User: What surface does this minibinder cover on its target, a MarR family transcriptional regulator from Natrialbaceae?

Target: MPREYKQILEIVAEKPGATVEEITDLAQYRDITDTDIPDLLSKAVDNDDFLEFDDRYWVMRTGKYRFHRYDHPET

Starting binder: SNLSEAELKRAAREILNAASPGAEAEILRIFNSQSKANQRLFIKALIDTILAKMAVLESYSPREQRFFRRMYPVIKRLIREYRQ

Backbone model:
Amino acid sequence: MPREYKQILEIVAEKPGATVEEITDLAQYRDITDTDIPDLLSKAVDNDDFLEFDDRYWVMRTGKYRFHRYDHPET
Amino acid sequence: SNLSEAELKRAAREILNAASPGAEAEILRIFNSQSKANQRLFIKALIDTILAKMAVLESYSPREQRFFRRMYPVIKRLIREYRQ
């Protein structure tokens, strides 16, 4: 999995319910500037890593993945 | 029959806190009784509530953990029905 995909998961876990614009702004702050953010979000929804509703995104916590990392990024 | 935003948030919390076998039926009953605008608010309230539960999932019994995991498909169903 690309590093950028994991970073997007971390961003959405940190700011639940973020819009594409908010996610993009946070990605730029993290120097993720050469990445198709909408494409990664679409892939995350297709993979059941995210719920998408009203143009907002949430990390799905199904127990398949280590949600704690995505909810509480390492300091 | 139209609940306020505060009442919808409270309903989501109470249903998910109870973690009872009738939760899906109660969620559907509320959802189907509300306006389109309130359906949107209720879905958001359910999402926010389930994420809070999942953040501390280890603090719940195995039965409750299975219940919370089952709520993701229920929420996805509501989103699908809302969009039609």
């Amino acid at each position: 999995m690309p590093r950028e995909y994991k970073q997007i998961l971390e961003i959405v876990a940190e700011k639940p319910g973020a819009t594409v614009e908010e996610i993009t702004d946070l990605a730029q702050y993290r120097d993720i500037t050469d990445t198709d953010i909408p494409d990664l979000l679409s892939k995350a929804v297709d993979n059941d890593d995210f719920l998408e509703f009203d143009d907002r995104y949430w990390v799905m916590r199904t127990g398949k993945y280590r949600f704690h990392r995505y909810d509480h990024p390492e300091t | 029959s139209n609940l306020s935003e505060a009442e919808l948030k409270r309903a989501a919390r109470e249903i998910l806190n109870a973690a009872s076998p009738g939760a899906e039926a109660e969620i559907l009953r509320i959802f189907n009784s509300q306006s389109k605008a309130n359906q949107r608010l209720f879905i958001k309230a359910l999402i926010d509530t389930i994420l809070a539960k999942m953040a501390v999932l280890e603090s719940y019994s195995p039965r409750e953990q299975r219940f919370f995991r089952r709520m993701y498909p229920v929420i996805k169903r509501l989103i699908r029905e809302y969009r039609q």

Advisor: It covers strands bearing the target's hydrophobic Leu51, Phe53 and Trp58, along with nearby loops. The binder's third and fourth helices lie on this patch and form salt bridges with target Asp48, Glu52 and Asp54. All structures and binding outcomes here are computed, not measured.

User: Binder Arg40 rests on target Phe53 and forms the salt bridge with Asp54. Does Arg40Gln weaken or strengthen the association?

Advisor: It is predicted to do neither, so the starting design remains the baseline. Glutamine keeps the Phe53 contact and hydrogen-bonds to Asp54, which may compensate for the lost salt bridge.

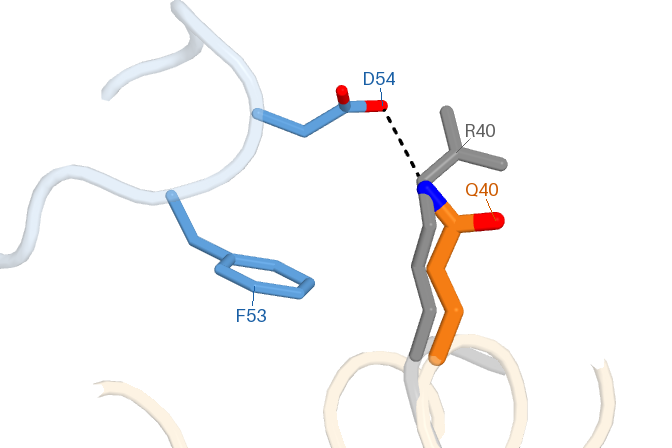
Arg40Gln is shown with the old side chain gray, the new one orange, and target Phe53 and Asp54 blue. Here and below, any dashes link polar atoms that lie close in one sampled model; the text follows the consensus of the predictions, so the two can differ.

User: Binder Tyr72 touches target Leu51, Met60, Arg61 and Thr62, and hydrogen-bonds to Arg61's backbone. Is Tyr72Ile worse at binding than the baseline?

Advisor: No, it is predicted to be better and becomes the baseline. Isoleucine only grazes Met60, but the binder shifts: its Asp48 hydrogen-bonds to target Trp58, its Lys76 meets target Met60, and its Ile79 reaches target Leu51, while its Met54 leaves target Arg61. The smaller residue may let the helices settle more favorably.

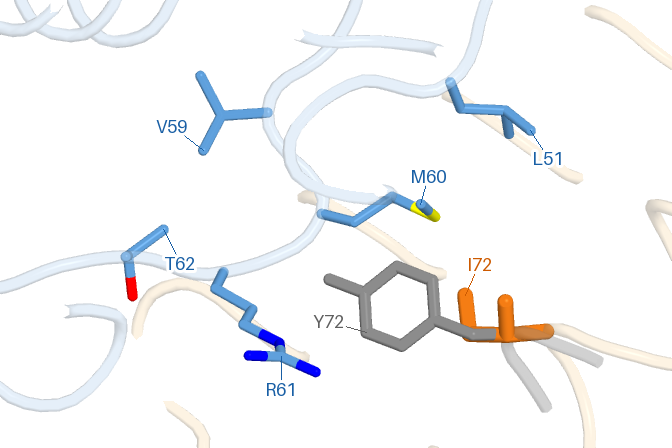
Tyr72Ile is shown with target Leu51, Met60, Arg61 and Thr62.

User: Binder Arg40 now lies against both target Phe53 and Asp54, keeping its salt bridge. Could Arg40Tyr weaken the interaction?

Advisor: Yes, weakening is expected. Tyrosine touches both residues, but the pose moves and binder positions 40 and 44 lose their salt bridges to Asp54. That acid seems to prefer a flexible polar partner, such as arginine or glutamine.

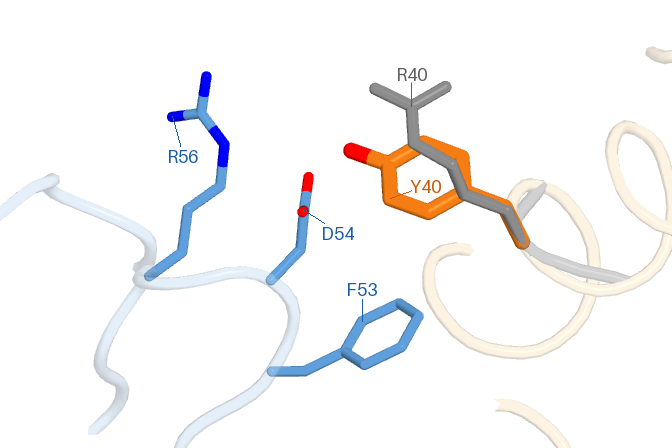
Arg40Tyr appears near target Phe53, Asp54 and Arg56, with the old binder overlaid on the new pose.

User: Binder Asp48 hydrogen-bonds to target Trp58. Up, down or flat: how does Asp48Glu affect binding?

Advisor: Flat, by prediction, so aspartate stays. Glutamate leans on Trp58 without the hydrogen bond. Binder Lys44 gains packing against target Asp54 while binder Ile79 leaves target Leu51, perhaps an even trade.

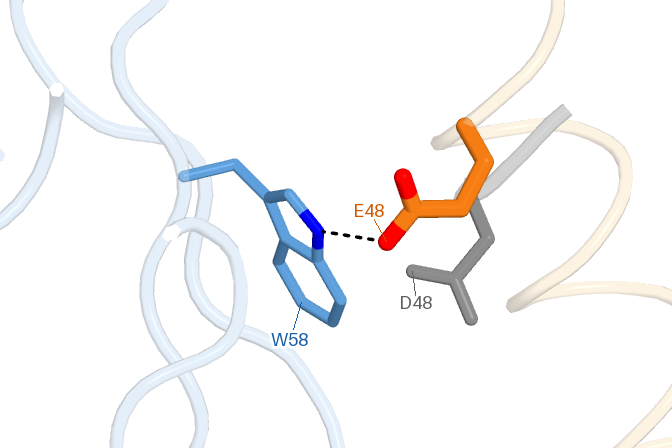
Asp48Glu is shown beside target Trp58.

User: Binder Ile47 nestles among target Leu51, Phe53 and Trp58. Does Ile47Val bind more tightly than the baseline?

Advisor: No, far less tightly in the prediction, which yields no reliable placement for the binder. Valine is just one carbon smaller, suggesting that this hydrophobic spot must be filled closely.

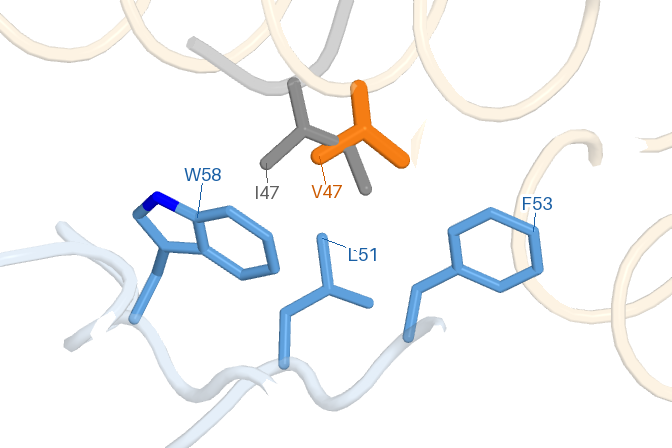
Ile47Val is shown with target Leu51, Phe53 and Trp58.

User: Binder Ile72 only brushes target Met60. Is binding increased, decreased or unchanged by Ile72Leu?

Advisor: Predicted binding is decreased. Leucine sits more fully against Met60, but binder Asp48 loses its hydrogen bond to target Trp58, and binder Arg40 its packing against target Asp54. Shape here may influence how the whole binder sits.

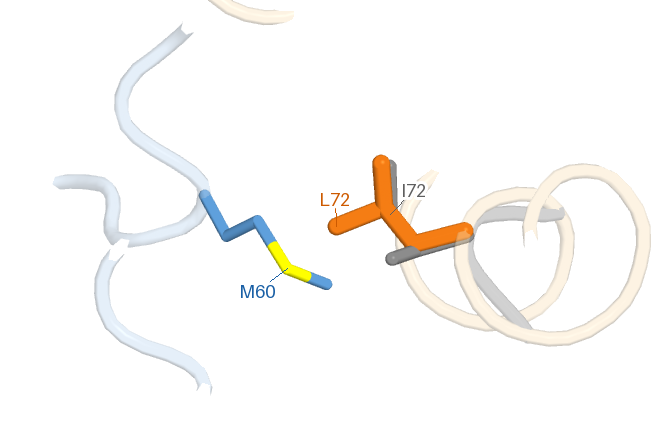
Ile72Leu appears beside target Met60, with the old binder overlaid on the new pose.

User: Binder Ile43 presses against target Phe53. Does Ile43Arg weaken or strengthen the association?

Advisor: It greatly weakens the modelled association, leaving the binder's position uncertain. A long, charged side chain is probably costly to bury where isoleucine covers the ring.

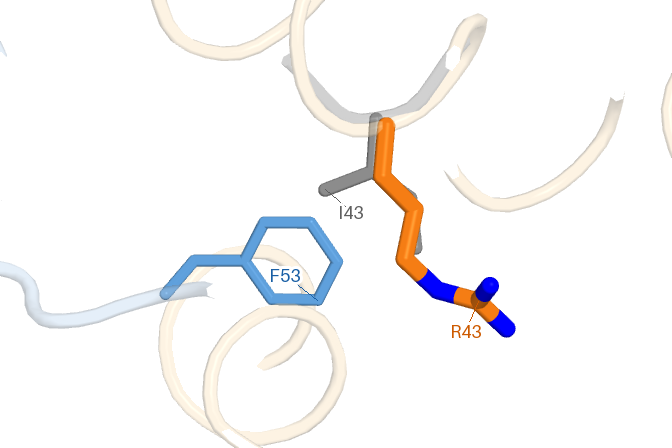
Ile43Arg appears beside target Phe53, with the variant overlaid on the earlier pose.

User: Binder Ile79 contacts target Leu51 and Phe53. Is Ile79Val worse at binding than the baseline?

Advisor: No, they are predicted to be comparable, and isoleucine stays. Valine keeps both contacts in a shifted pose. Binder Ile47, Ile72 and Lys76 gain interactions with target Met60, possibly offsetting losses at target Asp54 and Trp58.

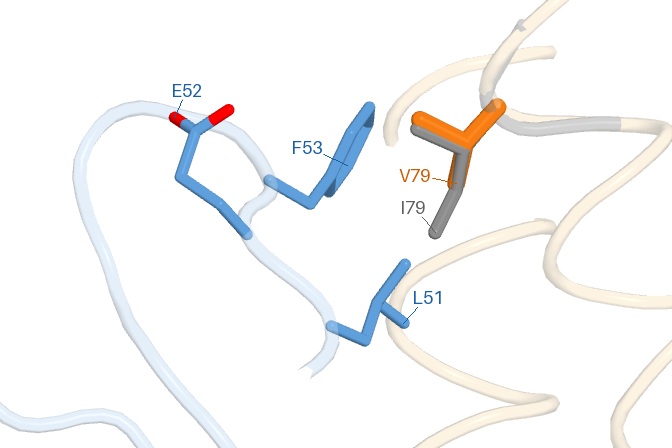
Ile79Val appears near target Leu51, Glu52 and Phe53, with the old binder overlaid on the new pose.

User: Binder Ile75 scarcely reaches target Leu51. Could Ile75His weaken the interaction?

Advisor: Yes, severe weakening is predicted, with no dependable bound arrangement. So slight a contact doesn't explain this; isoleucine may support the binder's own fold.

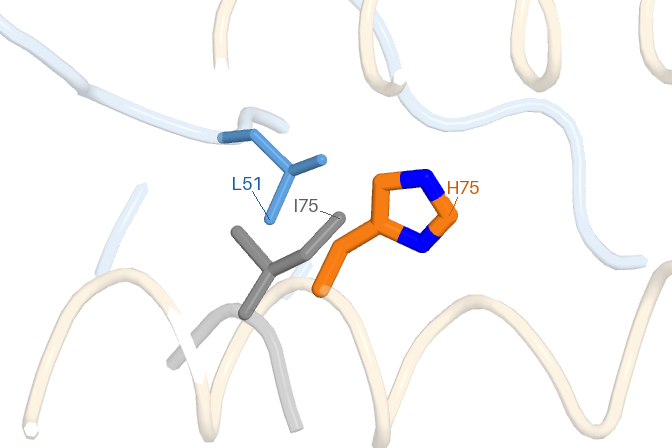
Ile75His is shown near target Leu51.

User: Binder Lys44 touches target Phe53 and pairs with Asp54, but lies near the target's positive Arg56. Does Lys44Leu send binding up, down or leave it flat?

Advisor: Up, according to the prediction, making this the baseline. Leucine covers Phe53 and Trp58, although binder Ile79 loses target Leu51. Added hydrophobic contact and relief of charge repulsion plausibly outweigh the lost salt bridge.

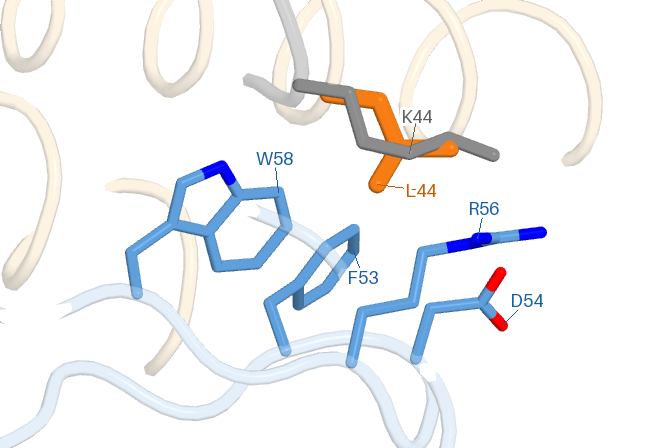
Lys44Leu is shown with target Phe53, Asp54, Arg56 and Trp58.

User: Binder Ile50 makes no consistent contact with the target. Does Ile50Leu bind more tightly than the baseline?

Advisor: Yes, tighter binding is predicted, and the change is carried forward. Leucine also lacks a lasting target contact, but binder Ile79 regains target Leu51. The effect is presumably indirect, perhaps through packing between the binder's helices.

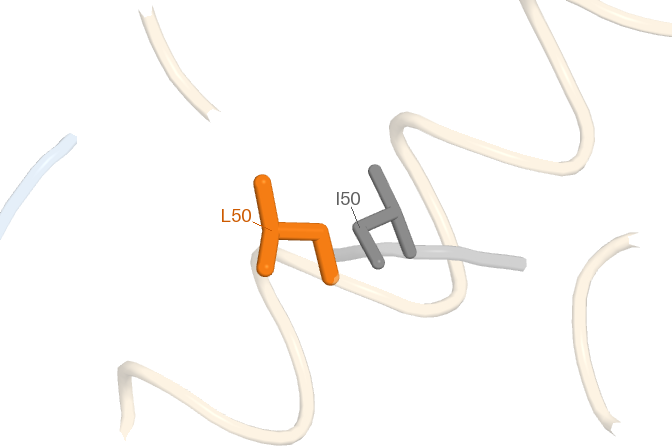
Ile50Leu is shown with no target residue close enough to draw.

User: Binder Ile47 still meets target Leu51, Phe53 and Trp58. How would you classify binding with Ile47Phe: increased, decreased or unchanged?

Advisor: Sharply decreased in the model, with no trustworthy pose. The rigid ring may be too bulky for a spot that valine seems to underfill.

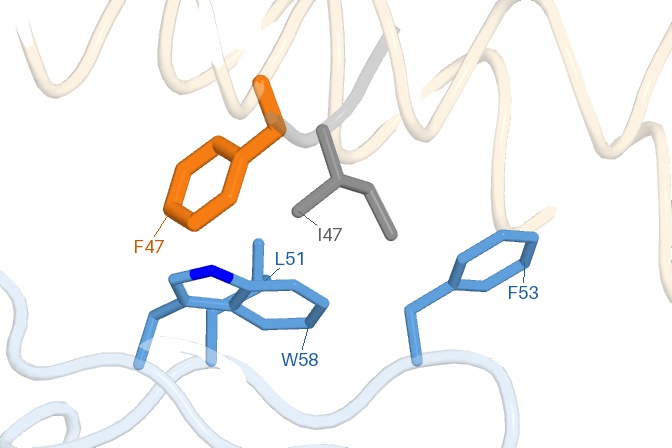
Ile47Phe is shown with target Leu51, Phe53 and Trp58.

User: Binder Leu44 spans target Phe53 and Trp58. Does Leu44Ala weaken or strengthen the association?

Advisor: It is expected to weaken it. Alanine hardly reaches Phe53 and misses Trp58, while binder Ile79 slips off target Leu51. Since alanine is also uncharged, leucine's hydrophobic bulk probably matters in itself.

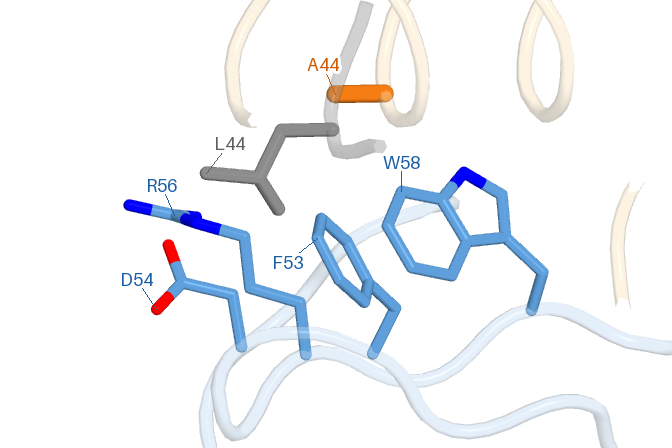
Leu44Ala is shown with target Phe53, Asp54, Arg56 and Trp58.

User: Binder Asp48 retains its hydrogen bond to target Trp58. Is Asp48Val worse at binding than the baseline?

Advisor: No, their computed binding is similar, and the baseline stands. Valine just skims Trp58, and binder Leu51 loses contact with target Leu51. As with glutamate, the hydrogen bond appears dispensable.

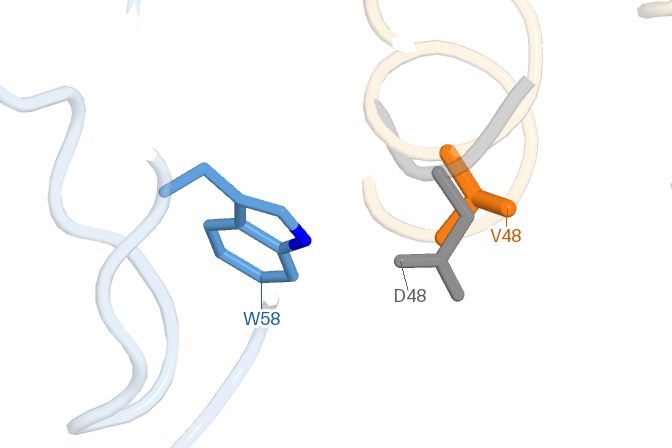
Asp48Val is shown beside target Trp58.

User: Could Ile47Arg, replacing the binder's isoleucine amid target Leu51, Phe53 and Trp58, weaken the interaction?

Advisor: Yes, the predicted loss is large, and no convincing complex emerges. Arginine likely brings both the wrong shape and a buried charge to this hydrophobic cluster.

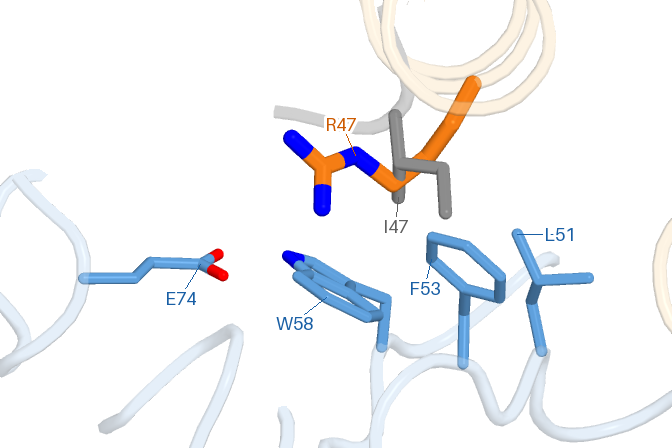
Ile47Arg is shown with target Leu51, Phe53, Trp58 and Glu74.

User: Binder Arg69 lightly touches target Thr62. Is binding up, down or flat with Arg69Asn?

Advisor: Flat, as modelled, so arginine stays. Asparagine has no persistent target contact, suggesting that this peripheral touch contributes little.

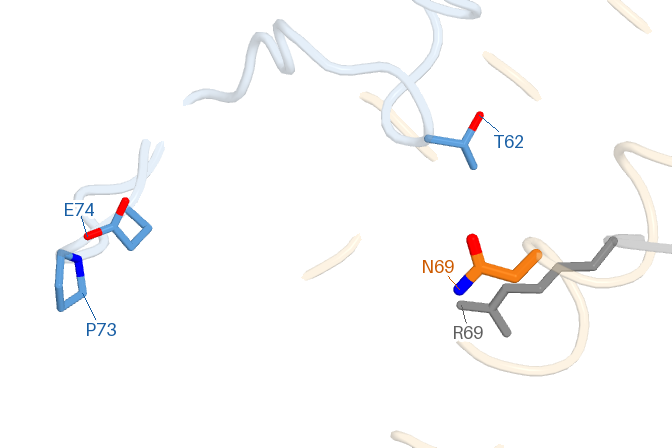
Arg69Asn is shown near target Thr62, Pro73 and Glu74.

User: Which design is best overall?

Advisor: The one combining Tyr72Ile, Lys44Leu and Ile50Leu. It is predicted to bind far better than the start, with a confidently modelled interface.

Final binder: SNLSEAELKRAAREILNAASPGAEAEILRIFNSQSKANQRLFILALIDTLLAKMAVLESYSPREQRFFRRMIPVIKRLIREYRQ

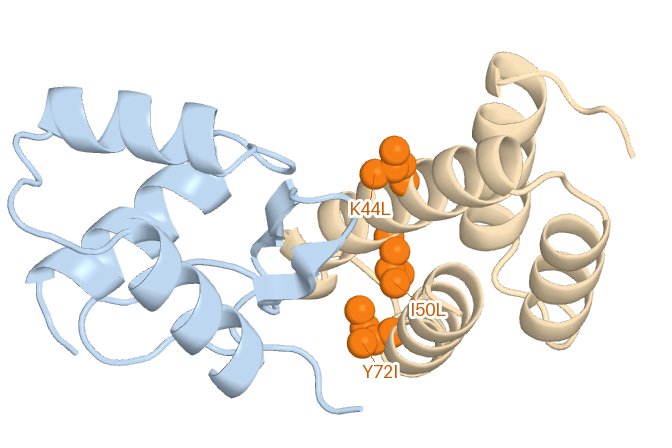
The final complex shows the target in pale blue, the binder in pale orange, and side chains differing from the start as orange spheres.

User: What does this target want from a binder?

Advisor: The predictions favor closely fitted hydrophobic side chains over target Leu51, Phe53 and Trp58. On the binder, that means isoleucine at 43 and 47 and leucine at 44, with Leu51, Ile79 and Tyr82 completing the cover. They also favor binder Leu50, Ile72 and Ile75, despite little direct contact.

Around the rim, binder Arg40, Lys76 and Arg83 pair with target Asp54, Asp48 and Glu52 respectively, though the last two pairs are untested. The binder tolerates glutamine at 40, glutamate or valine at 48, asparagine at 69 and valine at 79.

The predictions argue against resizing 47, arginine at 43 or 47, lysine or alanine at 44, tyrosine at 40, tyrosine or leucine at 72, and histidine at 75.